Q: The target is a VRR-NUC domain-containing protein: MLRFTEDEFKAFSASRKAGKKRKNKADPILALAPVKEPSPHAVALAALAKNPDLRKGNQEHYEQVIIFDFFERKYPEIYDLLHATPNGGKRTKATAGKMKAEGQKKGYPDMSLDLPRGVYHGMRLELKEPEGKGPSAEQIEWMHRLRAQGYYVVLAYGAEQAITAILEYVNLPKHHSIDHILNESKWFSLNKK

The starting design is an 87-residue minibinder: DLVRDDQRKKEKGGLPYWAVQILQKNLDRLDDISEFVAATILKKTGIRDVYIFFFKESDDPDDLSKSELVRILYVRDDGSALYFKVN

Predicted starting complex, target first:
Amino acid sequence: MLRFTEDEFKAFSASRKAGKKRKNKADPILALAPVKEPSPHAVALAALAKNPDLRKGNQEHYEQVIIFDFFERKYPEIYDLLHATPNGGKRTKATAGKMKAEGQKKGYPDMSLDLPRGVYHGMRLELKEPEGKGPSAEQIEWMHRLRAQGYYVVLAYGAEQAITAILEYVNLPKHHSIDHILNESKWFSLNKK
Amino acid sequence: DLVRDDQRKKEKGGLPYWAVQILQKNLDRLDDISEFVAATILKKTGIRDVYIFFFKESDDPDDLSKSELVRILYVRDDGSALYFKVN
């Protein structure tokens, strides 16, 4: 059980002032560095932390937040080229009609990585929640269509599979291909009839 | 104590995190207290690559749904921390 007492805080504060006046021996525990801009991914995770019920009916959303949070923190160079497909905002008939008139098509993959690797022009990823249903017919058609055009296409269940697949892809040497081992998806197989 | 809630919360399928309520009387010391809390967690648990979310203390300690988020800390693998100004 962790305690955060006034006495311990006082001792901590005194130790920091003494360390600043002493030698170059750094306390390995702390250097706080301010960040000018809040992370939208961290804010979404904080909202989930205070109200876990937000996950109900939104699990795929939070899996996608986890993916973007991970790359923002660990691999900012990948993060800069990873983007989410707009899924439309409010689900009114007027909004859906406007998005279709602007060219939005049903079933396009959830994420794009515009980073060529190996023989591929980039990566396209369809995300499902960890125990979710498989892709729709429209999603399957898009995945085949994009693969035929030289994209690396992945169906991932949950943030862990997605992160693993992205990291495998970005480490692909030039002119190499992946003999893709599908993420346990029976319907994401080029050999399927 | 400086904070009300020392519970660690871990979301399944997500990153582990700590959720901490800052007592109303201690809001004017948020910078120093948040640093102390992070240092204490790291020293006593060794856990890194973790968020620490700071909320204003709630009138109902069992209902955080309306608590205001006031700070996010991220403890990196090397033991240093970043903080995000929320407001």

Where do they meet?

A: The binder's helix and N-terminal end gather around target Phe4, Phe9 and Phe12. Its sheet covers target Ala42, Ala46 and Ala49, reaches Arg73 and Lys74, and pairs with the target strand from Ala33 to Val35. All structures and effects on binding here are computed estimates, not measurements.

Q: Each step edits the template, meaning the best binder so far. What's Leu2→Ala likely to do to binding?

A: Likely diminish it greatly. Binder Leu2 makes a backbone hydrogen bond with target Phe4 and rests against Thr5, Glu6 and Phe9. The variant has no reliable placement. Alanine could keep the backbone bond, so the missing side-chain packing is the probable cause.

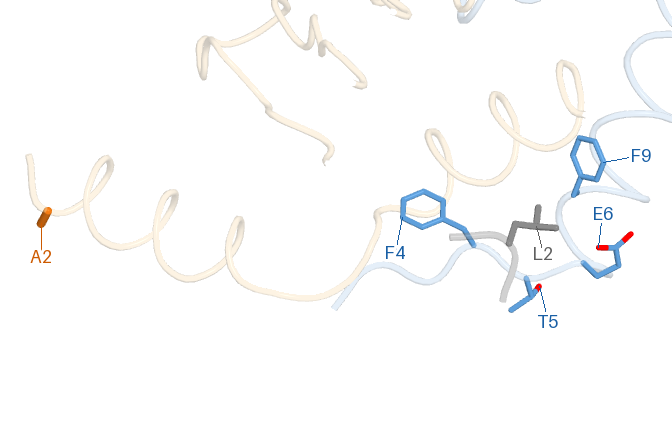
Leu2→Ala, with the old side chain gray, the new one orange, and target Phe4, Thr5, Glu6 and Phe9 blue. The close-ups each come from a single predicted structure, whose polar contacts are dashed; some don't hold up in repeat predictions, and the text doesn't count them.

Q: Do Lys12→Glu, Tyr17→Asp and Phe36→Leu together strengthen binding?

A: No, predicted binding gets far weaker. In the template, Lys12 has a backbone hydrogen bond with target Arg55, Tyr17 covers target Ala49, and Phe36 nestles among the target's three phenylalanines. Losing aromatic packing may hurt, but no dependable complex emerges, and no single edit can be blamed.

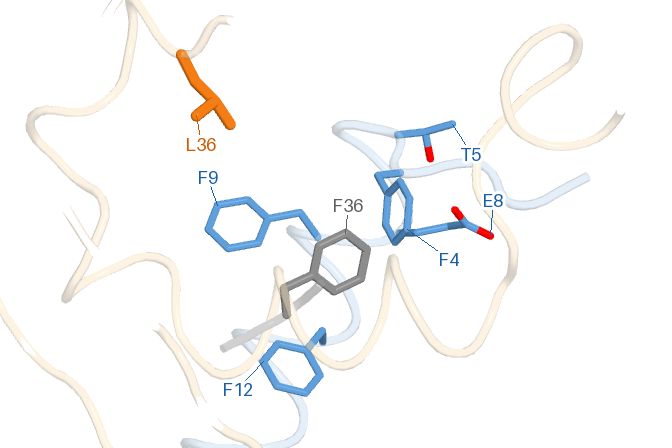
Phe36→Leu with target Phe4, Phe9 and Phe12.

Q: Phe36→Tyr, Lys44→Trp and Tyr83→Phe would impair recognition of the target. True?

A: True, the prediction is much worse, with no settled binding position. Tryptophan cannot keep Lys44's salt bridge to target Glu8, and Tyr36 brings a hydroxyl into a largely oily cluster. Phe83 could in principle preserve the backbone pairing with target Ala33 and Val35.

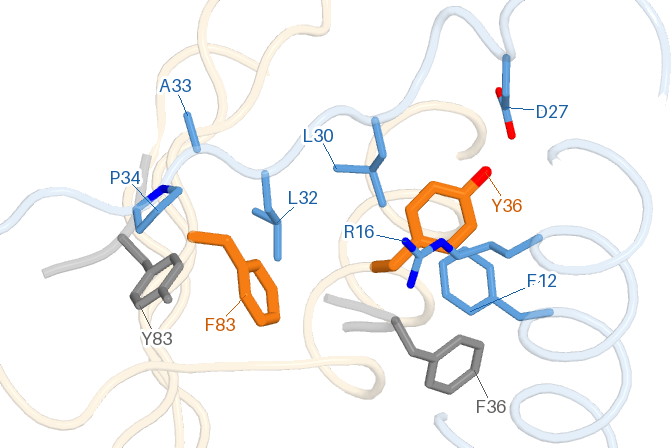
Phe36→Tyr and Tyr83→Phe with target Phe12, Leu32, Ala33 and Pro34.

Q: What are Ile41→Val, Asp49→Pro and Ser65→Arg likely to do?

A: Likely weaken binding sharply. Binder Ile41 touches target Leu2 and Phe4, Asp49 forms salt bridges with target Arg73 and Lys74, and Ser65 only grazes the target. The variant's placement is uncertain, but proline removes a charge and may distort its strand.

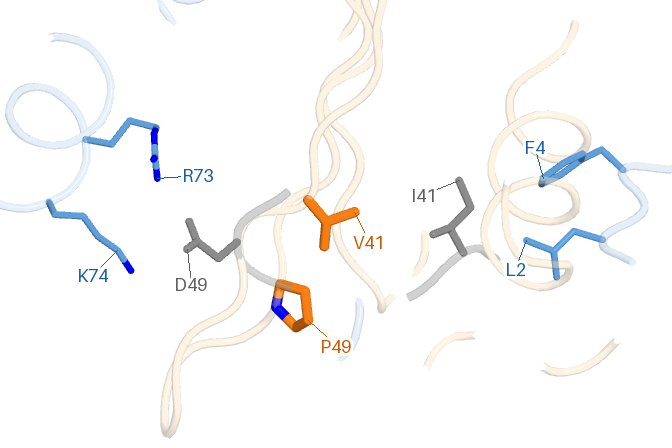
Ile41→Val and Asp49→Pro with target Leu2, Phe4, Arg73 and Lys74.

Q: Does Phe84→Glu strengthen binding?

A: Yes, predicted binding improves, and the edit enters the template. On the binder's last strand, phenylalanine lies against target Val35, Pro38 and Ser39. Glutamate keeps the Pro38 contact and hydrogen-bonds to the Ser39 backbone, suggesting that this spot suits an acceptor. Elsewhere, binder Asp5 meets target Phe4, and binder Ser65 gains a backbone bond with target Lys50.

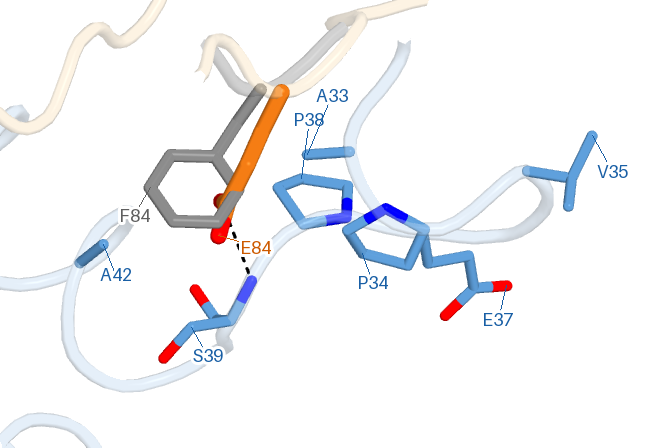
Phe84→Glu with target Val35, Pro38 and Ser39.

Q: Ile72→Arg would impair recognition. True?

A: True, modelled recognition suffers badly. Ile72, in the binder's sheet, sits against target Ala42 and Val43. With arginine the binder docks differently, and the new side chain touches target Pro130 and pairs with Glu131. The original nonpolar patch probably cannot accommodate a long, charged residue.

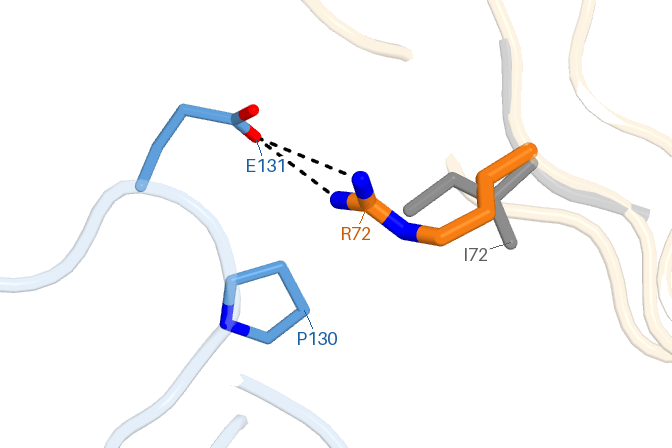
Ile72→Arg with target Pro130 and Glu131.

Q: How are Val3→Tyr, Tyr74→Leu and Glu84→Asp likely to affect binding?

A: They likely reduce it greatly, leaving no convincing complex. Binder Val3 contacts target Phe4, where tyrosine may be too bulky. Leucine cannot make Tyr74's hydrogen bond to target Arg73, and Asp84 may fall short of target Ser39.

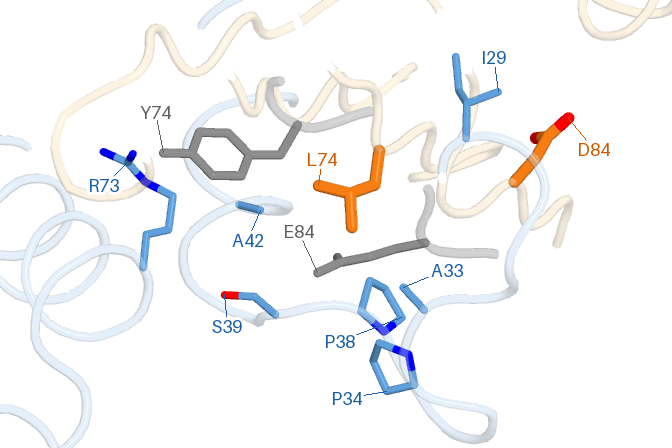
Glu84→Asp and Tyr74→Leu with target Pro38, Ser39 and Arg73.

Q: Does Asp6→Asn make binding stronger?

A: Yes, in the prediction, and it joins the template. Asp6, on the binder's first strand, has no consistent target contact. Asparagine leans on target Phe4 and hydrogen-bonds to the backbone of target Leu2, plausibly because its amide can donate a bond. Binder Leu15 also reaches target Arg73, while binder Asp5 and Gln7 let go of target Phe4 and Met1.

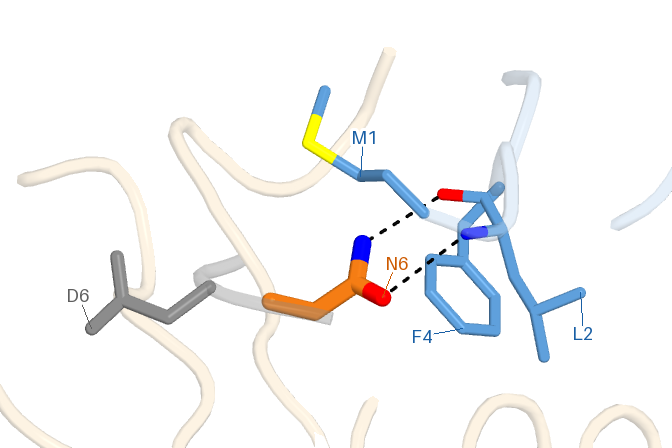
Asp6→Asn with target Met1, Leu2 and Phe4.

Q: On this updated template, Ile72→Arg would impair recognition. True?

A: True, a large loss is again predicted. The binder shifts, and Arg72 lies against target Pro130, this time without the salt bridge. That reinforces the case for a nonpolar partner opposite target Ala42 and Val43.

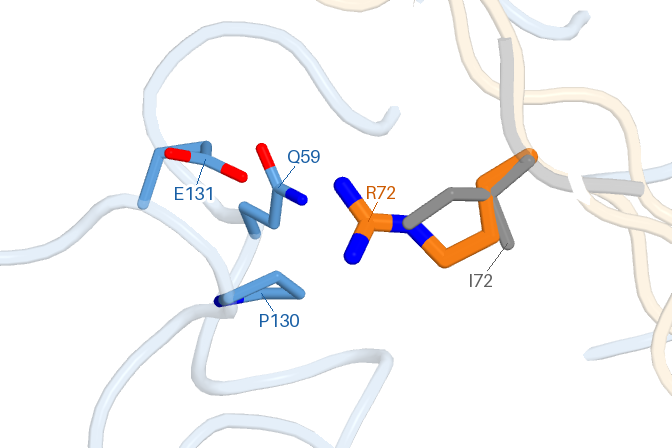
Ile72→Arg with target Gln59, Pro130 and Glu131.

Q: What are Arg8→Leu, Ser65→Lys and Leu82→Lys likely to do to binding?

A: Likely enhance it, and all three are carried forward. In a binder loop, Lys65 trades serine's backbone bond with target Lys50 for a salt bridge to Asp53, still touching Asn51. Binder position 8 has no stable contact either way, and position 82 stays against target Val35. The new charge pair is a plausible explanation, though this step does not isolate it.

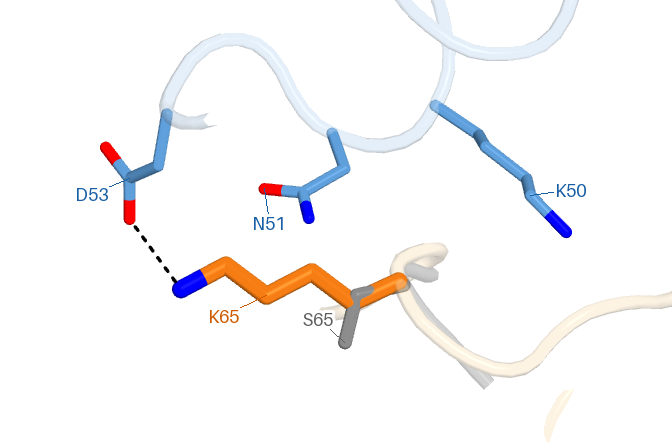
Ser65→Lys with target Lys50, Asn51 and Asp53.

Q: Do Thr40→Ser, Asp49→Arg and Ala81→Val strengthen binding?

A: No, computed binding is far weaker, and the binder cannot be placed reliably. Arg49 would put a positive charge beside target Lys74, replacing a salt bridge with possible repulsion. Ser40 offers target Phe4 less surface, and Val81 may crowd target Ile29 and Leu32, which alanine only brushes.

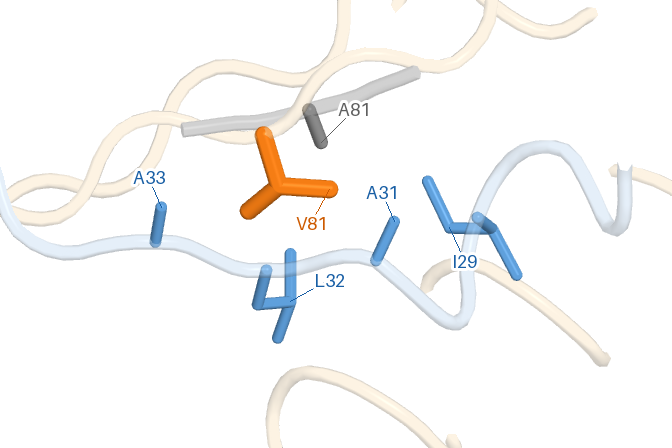
Ala81→Val with target Ile29, Ala31, Leu32 and Ala33.

Q: Arg48→Glu would impair recognition. True?

A: Not true; predicted recognition stays about steady, and the template keeps arginine. This loop residue has no lasting target contact, and glutamate merely skims target Lys25, which may be why reversing the charge matters little.

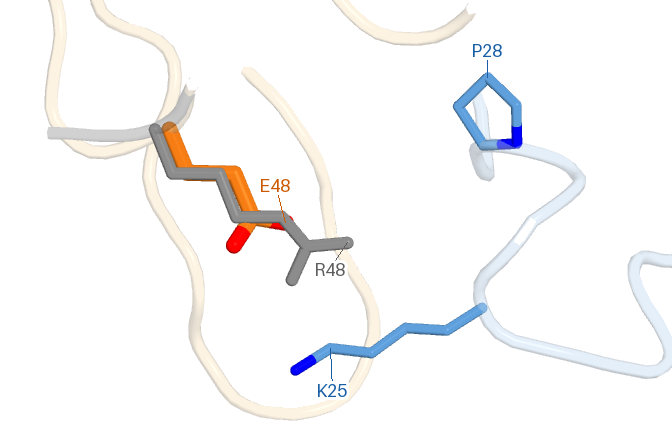
Arg48→Glu with target Lys25 and Pro28.

Q: What's Phe55→His likely to do?

A: Likely diminish binding. From the binder's sheet, Phe55 spans target Ala46 and Lys50, whereas histidine reaches only Lys50. The smaller, more polar ring seems a poorer cover for this helix, despite added contacts at the binder's N-terminus.

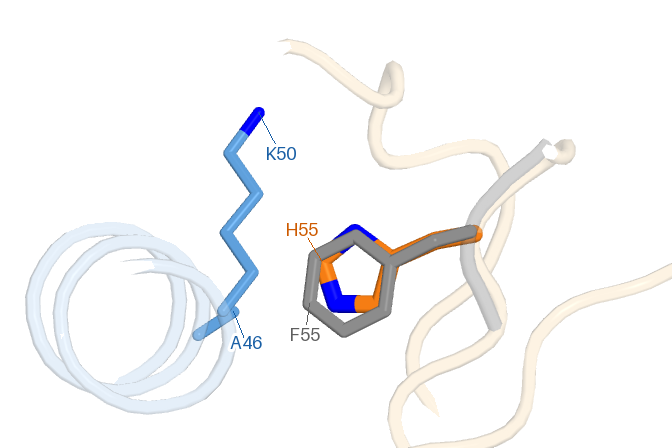
Phe55→His with target Ala46 and Lys50.

Q: Do Ile33→Val, Ala38→Asn and Leu42→Met improve binding?

A: No, expected binding falls steeply. Along the binder's helix, Ile33 meets target Phe9, while Leu42 and, faintly, Ala38 touch target Ile29. The edits may spoil this nonpolar fit, but without a trustworthy complex the cause stays open.

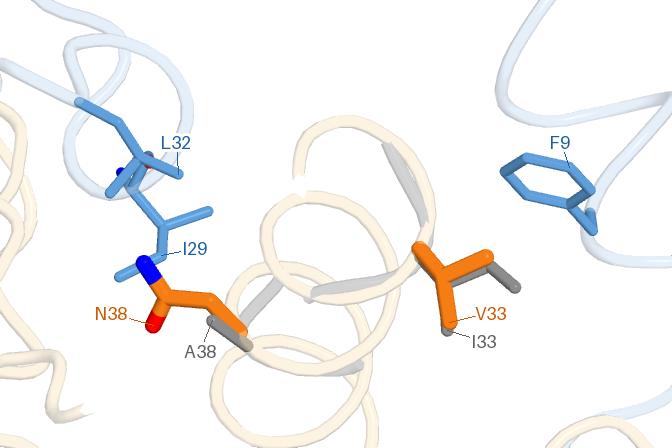
Ile33→Val and Ala38→Asn with target Phe9, Ile29 and Leu32.

Q: Gly13→Asn, Tyr51→Phe and Lys65→Ser would impair recognition. True?

A: True, predicted recognition declines. Binder Phe51 still lies against target Ala42, Asp69 and Arg73, but lacks the hydroxyl that bonds to the last two. Ser65 regains its backbone bond to target Lys50 and forfeits the Asp53 salt bridge. Binder position 13 stays marginal, and Glu11 loses its packing against target Leu48 and Ile66. The missing polar links may both contribute.

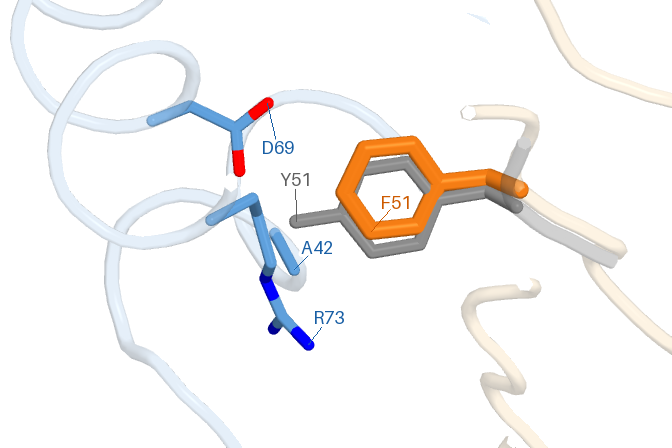
Tyr51→Phe with target Ala42, Asp69 and Arg73.

Q: Which design comes out best overall?

A: The one carrying Asp6→Asn, Arg8→Leu, Ser65→Lys, Leu82→Lys and Phe84→Glu. Its interface is confidently modelled, and its predicted binding is far better than the starting design's.

Its sequence is: DLVRDNQLKKEKGGLPYWAVQILQKNLDRLDDISEFVAATILKKTGIRDVYIFFFKESDDPDDLKKSELVRILYVRDDGSAKYEKVN

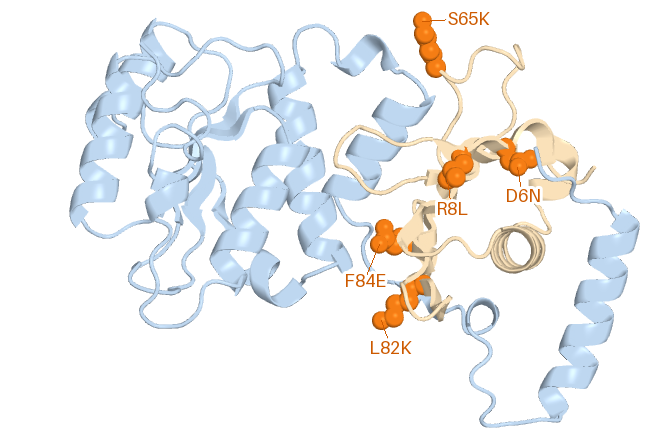
The final complex, with the target pale blue, the binder pale orange and the changed side chains as orange spheres.

Q: What does this target want from a binder?

A: The predictions favor hydrophobic binder residues Leu2, Ile33, Phe36 and Ile41 around the target's N-terminal phenylalanines, Phe55 and Ile72 against its alanine-rich helix, and backbone pairing through Tyr83. Single edits support Leu2, Phe55 and Ile72; the others rest on contacts and combined edits.

Around that core, they favor an amide at binder position 6 and glutamate at 84, both bonding to target backbone. Less directly, they support binder Asp49 facing target Lys74, Tyr51 facing target Asp69 and Arg73, and Lys65 facing target Asp53. They argue against shrinking binder Leu2, making position 55 more polar, or putting arginine at 72.